Student: I have two sequences to work from, each numbered straight along the chain as shown, so the antibody positions follow no special scheme. The target, a knottin scorpion toxin-like domain-containing protein from Solanoideae, is:
MEHFFKVIFLLVLISIGYAEAKDCVEWSKTYKGFCRAQKCRDACISEGFTNGYCVSLRRYRRCSCSKPCIFNNYLP
The starting binder, a nanobody, is:
EVQLAESGGGLVEPGGSLRLSCAASGRTSSIFYMGWGRQAPGKQRELVATISTGGGTDYVDSVKGRFTISRDNAKNTVYLQMNSLKPEDTAVYYCNALYEVSPTRMIMSWGQGTQVTVSS

The predicted pose of the binder on its target:
Amino acid sequence: MEHFFKVIFLLVLISIGYAEAKDCVEWSKTYKGFCRAQKCRDACISEGFTNGYCVSLRRYRRCSCSKPCIFNNYLP
Amino acid sequence: EVQLAESGGGLVEPGGSLRLSCAASGRTSSIFYMGWGRQAPGKQRELVATISTGGGTDYVDSVKGRFTISRDNAKNTVYLQMNSLKPEDTAVYYCNALYEVSPTRMIMSWGQGTQVTVSS
Repeated sequence: MEHFFKVIFLLVLISIGYAEAKDCVEWSKTYKGFCRAQKCRDACISEGFTNGYCVSLRRYRRCSCSKPCIFNNYLP
Repeated sequence: EVQLAESGGGLVEPGGSLRLSCAASGRTSSIFYMGWGRQAPGKQRELVATISTGGGTDYVDSVKGRFTISRDNAKNTVYLQMNSLKPEDTAVYYCNALYEVSPTRMIMSWGQGTQVTVSS
């Protein structure tokens, strides 16, 4: 009946548009030195990412940059 | 990959405490850190606390002194002890893990979330 296409369209959008709860992350290419949260975020945005996070390693904090993954561009 | 199972959310009065737990399974040897993010209604998700495999911790300024992240390495489980809770801490809290898939590529996975509500 009449609204069948809207229901199928919504189901398809939910299926296609449903991203796994994952971000793609790379080490910042431009950040230098000990990682500071706001400076890391700013550097990552300048590199074309959506956010940046400091990662504490053994004796070091390194800037990592994140963006939403495109569904078909990586293996979990 | 890495699967995450979080628990411990609930309703609490201002000034109260909650403890969140998150267990990781799968390829846990490639994890750089685990932690917690949160998303309040109408706001973007933010990282709250992280703990690396080496034990280093980071917190967002708004929770410093009130929240403590800890890790049980034997169980691949992290905890977030939340003390002195305020209404502005109300959010869905998500466990996360950052893990390596190649020398230059990492994945940040997020759990399903657990609701924390701080209200009189």
Where do they meet?

Tutor: The nanobody lies along two stretches of the target. Its CDR3 runs beside the target strand around Ala21 to Trp27: backbone hydrogen bonds link binder Met106 to target Val25, binder Met108 to target Asp23 and binder Trp110 to target Ala21. Its CDR1 and CDR2 face the target's Tyr53 to Arg61, a stretch rich in arginine, where binder Asp58 forms a salt bridge with target Arg61. These structures, and every effect we discuss, come from a computer model's predictions; no experiment has confirmed them.

Student: Start in CDR3 with a double mutant, R105K and M106N. What happens?

Tutor: It ranks worse than the parent sequence, which stays as it is. In the parent, binder Met106 lies against target Val25, Glu26 and Trp27, while binder Arg105 only grazes Cys24 and Val25. The model gives no reliable placement for the new side chains, so their contacts can't be compared. A likely factor is that asparagine is shorter and more polar than the methionine it replaces, though the two mutations are not separated.

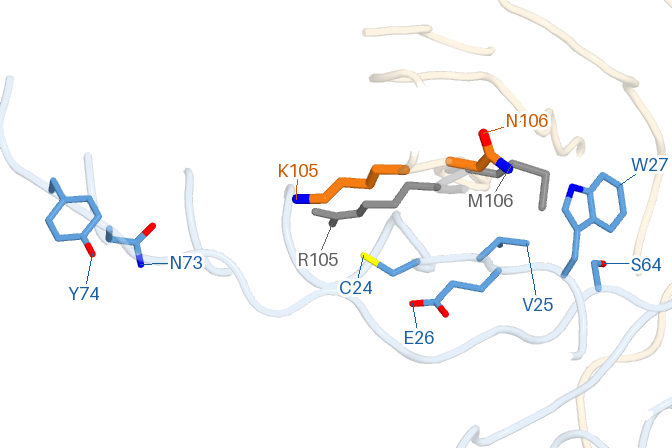
Close-up of R105K and M106N near target Val25, Glu26 and Trp27, with the old side chains gray, the new ones orange and the target's residues blue. These views use one predicted model apiece and draw its polar contacts as dashes; the discussion ignores those that don't recur across predictions.

Student: Next, a triple CDR3 mutant: T104S, R105L and I107T.

Tutor: The modelled interface deteriorates strongly, and the parent sequence is kept. Binder Ile107 starts out resting on target Lys22 and Cys24, while Thr104 and Arg105 make only light contact. Again the new positions are uncertain. Threonine offers less greasy surface than isoleucine, which may contribute, but three mutations share this result.

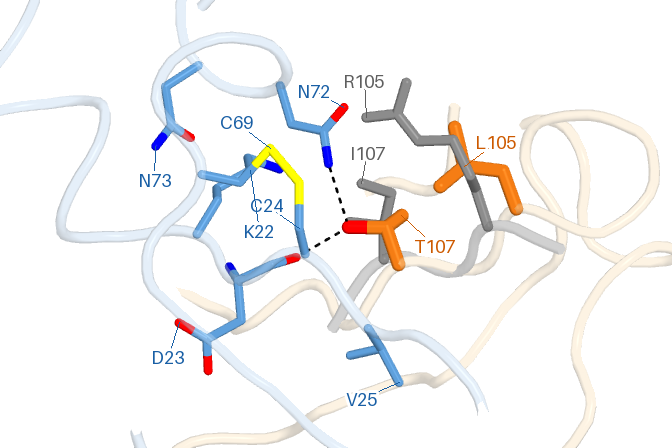
Close-up of R105L and I107T near target Lys22, Cys24 and Val25.

Student: What if CDR3 stays greasy but changes shape, with L98I and I107L?

Tutor: This mutant comes out behind the parent sequence in the prediction, so neither mutation is carried forward. Binder Leu98 sits against target Val25 and Val55, and Ile107 against Lys22 and Cys24. Both swaps keep the same atoms in a different branching pattern, so shape may matter here. With no dependable pose for the mutant, that remains a guess.

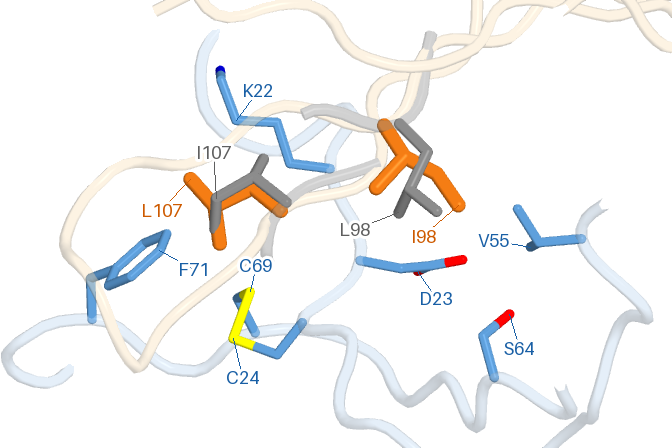
Close-up of L98I and I107L near target Lys22, Cys24 and Val55.

Student: Over in CDR2, D58E keeps the negative charge but lengthens the side chain. Does that matter?

Tutor: Predicted affinity is about the same, and the parent sequence keeps its aspartate. Binder Asp58 hydrogen-bonds to target Ser56 and forms a salt bridge with target Arg61. Glutamate keeps both and adds some packing against the same two residues. The shared negative charge probably explains why so little changes.

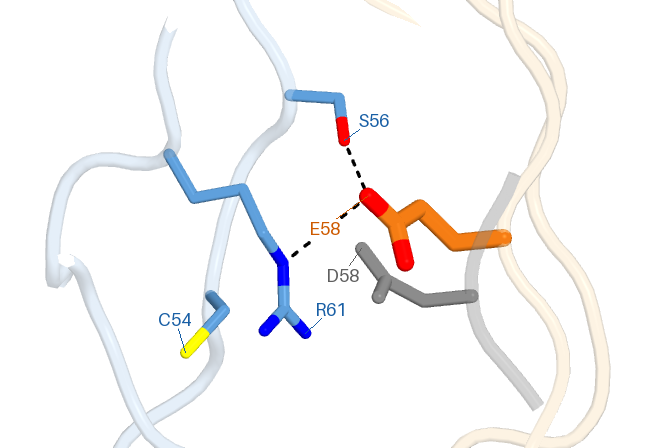
Close-up of D58E near target Ser56 and Arg61.

Student: Staying in CDR2 but also reaching into CDR3, consider G56I with T104N.

Tutor: This one ranks better, and both mutations enter the parent sequence. Binder Gly56 has no lasting contact with the target, whereas Ile56 lies against target Arg58. Asn104 touches Val25 and Glu26 as lightly as threonine did. Binder Asp58 also gains packing on Ser56, while Phe32 loses its contact with Trp27. The added side chain at 56 may help, but the pair is tested only together.

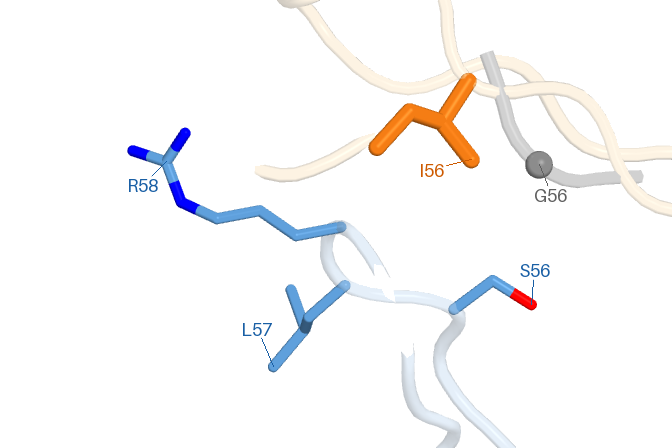
Close-up of G56I near target Ser56, Leu57 and Arg58.

Student: On that new parent, how does V101W with M106I do?

Tutor: The pair is predicted to impair binding, so the parent sequence stands. Ile106 keeps the backbone hydrogen bonding with target Val25 but no longer covers Glu26 and Trp27. Trp101 loses even the slight touch that valine had on Tyr74, and binder Ile56 comes away from Arg58. Isoleucine's shorter reach may explain the lost cover at 106, but the two mutations can't be told apart.

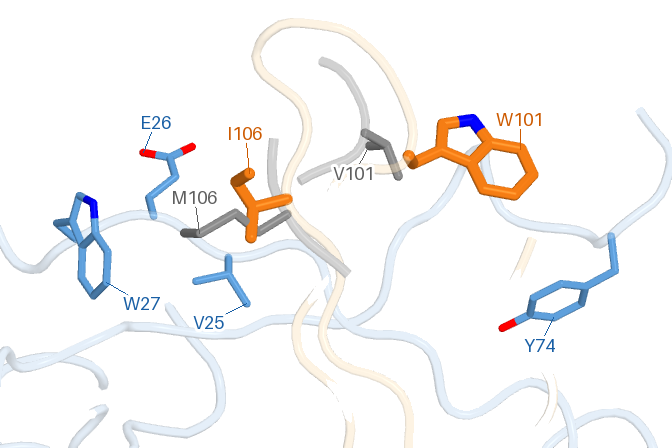
Close-up of V101W and M106I near target Val25, Glu26, Trp27 and Tyr74.

Student: Now a single mutation near the end of CDR3: S109Y.

Tutor: The modelled interface improves, and Tyr109 joins the parent sequence. Binder Ser109 only brushes target Ala21 and Lys22; the tyrosine lies against Lys22. Elsewhere, the backbone of binder Pro103 gains a hydrogen bond to target Trp27. The larger aromatic surface beside Lys22 is a plausible reason, and here no second mutation clouds the result.

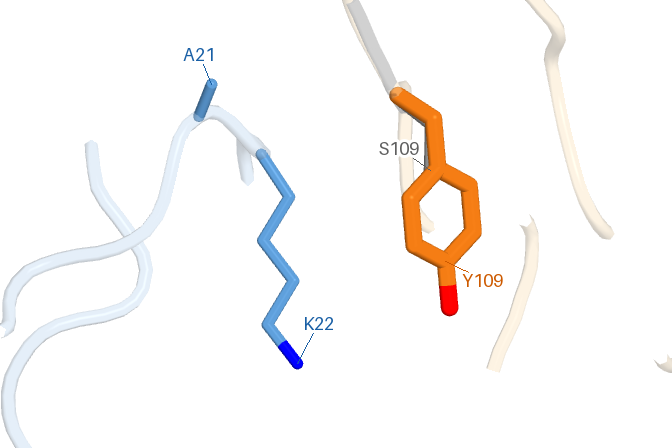
Close-up of S109Y near target Ala21 and Lys22.

Student: What about Y33F in CDR1 together with I107V in CDR3?

Tutor: There is little to choose between this mutant and the parent sequence in the prediction, so the parent is unchanged. Phe33 still rests on target Val55, and Val107 still rests on target Lys22. Losing the tyrosine's hydroxyl and trimming the isoleucine seem to cost little, at least as a pair.

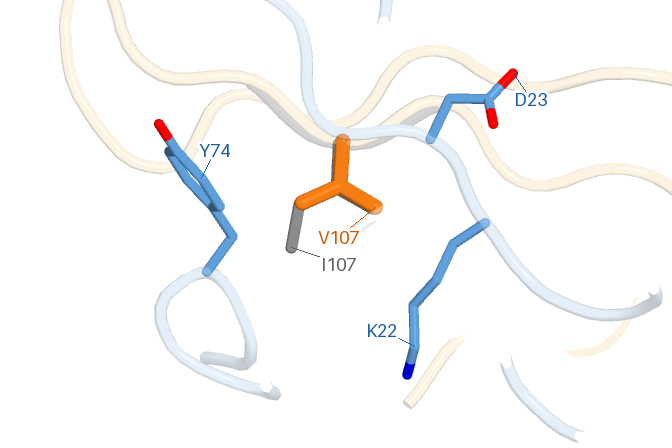
Close-up of I107V near target Lys22 and Asp23.

Student: A triple mutant next: I56Q, D58E and N104A.

Tutor: Predicted affinity decreases, and none of the three is kept. In the current parent, the side chain of binder Asn104 hydrogen-bonds to the backbone of target Trp27, and alanine cannot do that. Gln56 makes only glancing contact with Leu57 and Arg58, while Glu58 retains the links to Ser56 and Arg61. The lost hydrogen bond is one possible cause, but the mutations aren't isolated.

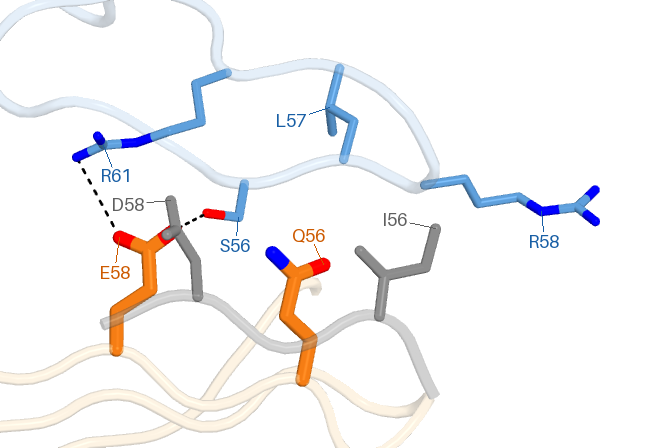
Close-up of I56Q and D58E near target Ser56, Leu57, Arg58 and Arg61.

Student: Then F32L in CDR1 with T57I in CDR2?

Tutor: The double mutant comes out ahead, so both mutations go into the parent sequence. Binder Phe32 barely reaches target Val55, but Leu32 settles against target Leu57. Binder Tyr33, Ser52 and Ile56 now reach Leu57 too, while Leu98 gives up Val55. Residue 57 of the binder has no lasting target contact before or after. More greasy contact around the target's Leu57 may be what helps, though the pair shares the credit.

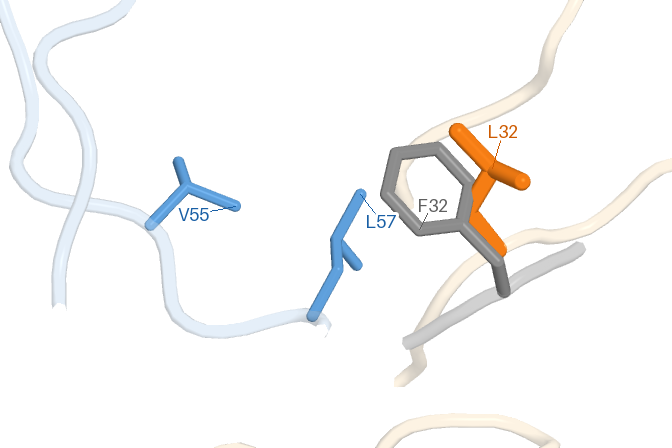
Close-up of F32L near target Val55 and Leu57.

Student: Try V101I alone in CDR3.

Tutor: It ranks level with the parent sequence, which keeps its valine. Val101 has no lasting target contact, and Ile101 only skims target Tyr74. Binder Ile107 also picks up contact with Cys24. One extra carbon at the edge of the interface probably adds too little to register.

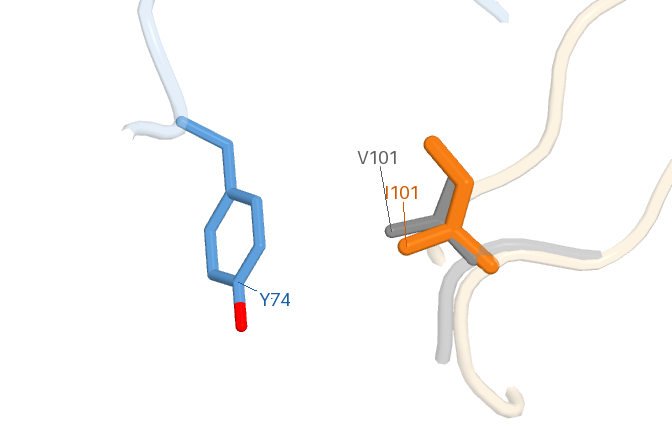
Close-up of V101I near target Tyr74.

Student: Back to the methionine: M106W, by itself.

Tutor: The mutant is predicted to impair binding, and Met106 stays. Trp106 actually keeps the backbone hydrogen bonding with target Val25 and the packing on Val25, Glu26 and Trp27. The changes lie elsewhere: binder Ser52 and Ile56 lose target Leu57, and Leu98 shifts from Val25 to Leu57. Tryptophan's bulk may disturb its surroundings, but the contacts don't settle it.

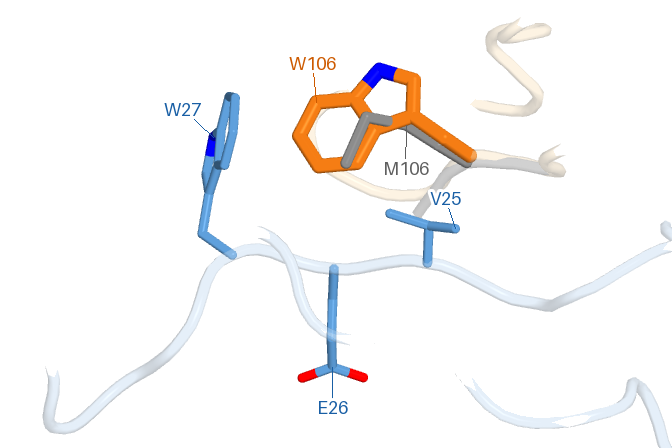
Close-up of M106W near target Val25, Glu26 and Trp27.

Student: What does the triple mutant L32V, L98T and M106I do?

Tutor: It ranks far worse than the parent sequence, so all three are dropped. Val32 only grazes target Leu57, Thr98 loses the contact leucine had with Val25, and Ile106 covers Val25 but not Glu26 or Trp27. Binder Ser52 and Ile56 leave Leu57 as well. The shared loss of greasy contact is a reasonable explanation, with no way to divide the blame.

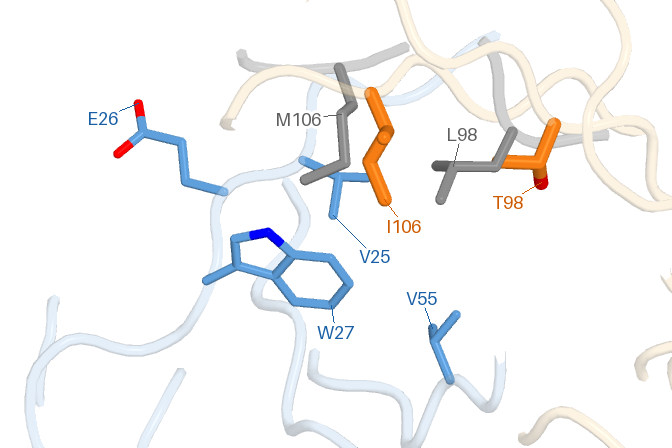
Close-up of L98T and M106I near target Val25, Glu26, Trp27 and Val55.

Student: And D58Y, N104M and I107R together?

Tutor: The modelled interface deteriorates, and the parent sequence is retained. Tyr58 still touches target Arg61 but has no negative charge, so the salt bridge goes, along with the hydrogen bond to Ser56. Met104 loses the hydrogen bond to Trp27's backbone. Arg107 sits near target Lys22, which is also positive, although it does reach Cys24 and Cys69. Lost and clashing charges probably contribute, in shares we can't assign.

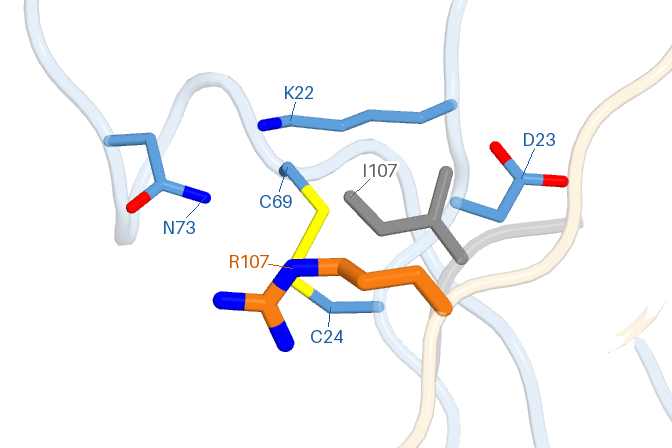
Close-up of I107R near target Lys22, Cys24 and Cys69.

Student: Consider Y33L in CDR1 with T53S in CDR2.

Tutor: Predicted affinity hardly moves, so the parent sequence remains. Leu33 rests on target Val55 and Leu57 just as the tyrosine does, and binder residue 53 has no lasting target contact either way. Binder Met108 does lose its packing on Tyr53. Leucine seems able to supply the greasy surface needed at 33.

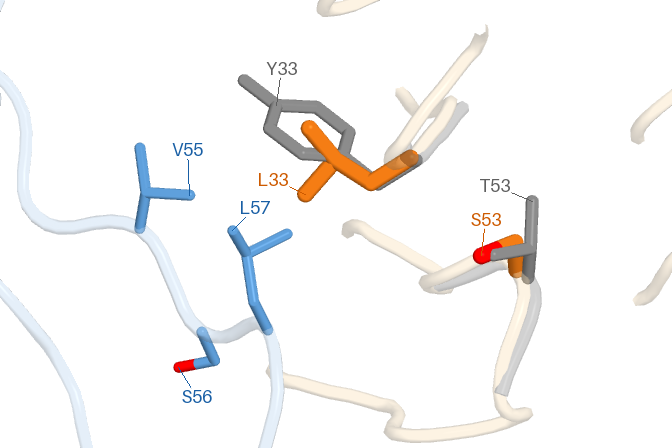
Close-up of Y33L and T53S near target Val55, Ser56 and Leu57.

Student: How about L32V with V101I?

Tutor: The prediction puts it about even with the parent sequence, and neither mutation is adopted. Val32 still lies against target Leu57, and Ile101 now reaches Tyr74. Both swaps exchange one greasy side chain for another, which may be why the result is flat.

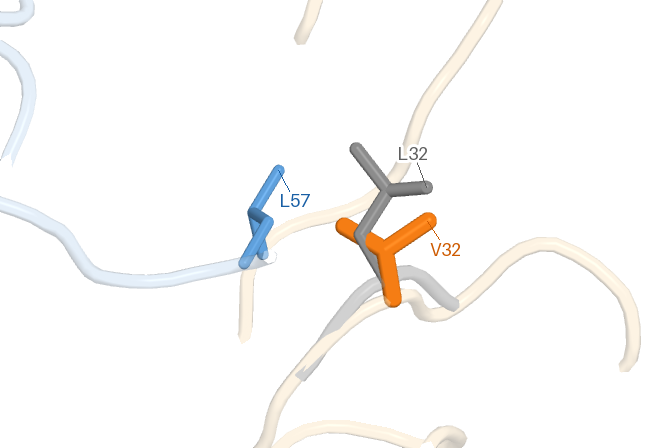
Close-up of L32V near target Leu57.

Student: Suppose Y33L is added to that pair, giving L32V, Y33L and V101I.

Tutor: Now the mutant ranks better, and all three mutations are carried forward. Val32 and Leu33 both rest on target Leu57, though Leu33 gives up Val55. Binder Asp61 gains a salt bridge with target Arg61, and Glu100 one with Arg58. Some packing by binder Ile56, Leu98 and Met108 disappears. The new charge pairs may outweigh those losses. Y33L is what separates this mutant from the previous one, yet it changes little alongside T53S, so its benefit seems to depend on its partners.

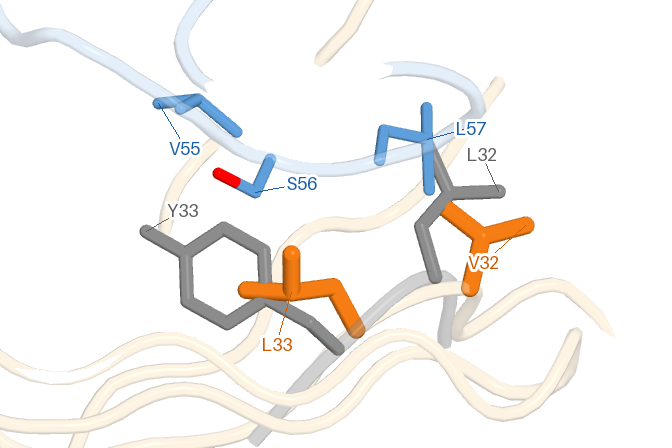
Close-up of L32V and Y33L near target Val55, Ser56 and Leu57.

Student: Which design leads overall, then?

Tutor: That last mutant does, and it ranks far better than the starting design in the prediction. It carries F32V, Y33L, G56I, T57I, V101I, T104N and S109Y. The sequence is:
EVQLAESGGGLVEPGGSLRLSCAASGRTSSIVLMGWGRQAPGKQRELVATISTGGIIDYVDSVKGRFTISRDNAKNTVYLQMNSLKPEDTAVYYCNALYEISPNRMIMYWGQGTQVTVSS

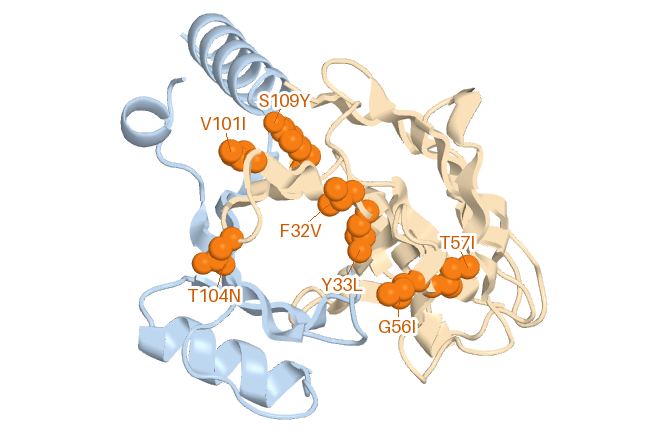
The whole final complex, with the target pale blue, the binder pale orange and the side chains that differ from the start shown as orange spheres.

Student: So what does this target want from a binder?

Tutor: The predictions favor a CDR3 that pairs with the target strand through the backbones of binder residues 106, 108 and 110. At 106 they favor methionine: asparagine, isoleucine and tryptophan all rank worse, though only tryptophan is tested alone. Tyrosine at 109, beside target Lys22, has the clearest support, as a single mutation. At 107, a greasy side chain looks safest; valine is tolerated, while mutants with threonine, leucine or arginine there fall behind, always in company.

Facing the target's arginines, binder position 58 seems to want a negative charge. Aspartate and glutamate rank alike when swapped alone, and the mutant with tyrosine does worse. Around target Leu57, modest greasy side chains suit binder positions 32 and 33, and isoleucine at 56 appears in the designs that lead. Asparagine at 104 offers a hydrogen bond to Trp27's backbone, and the mutants that remove it rank worse, though never by that change alone.

What to avoid, on these predictions, is polar or oversized replacement of Met106, added positive charge near Lys22, and loss of the negative charge facing Arg61.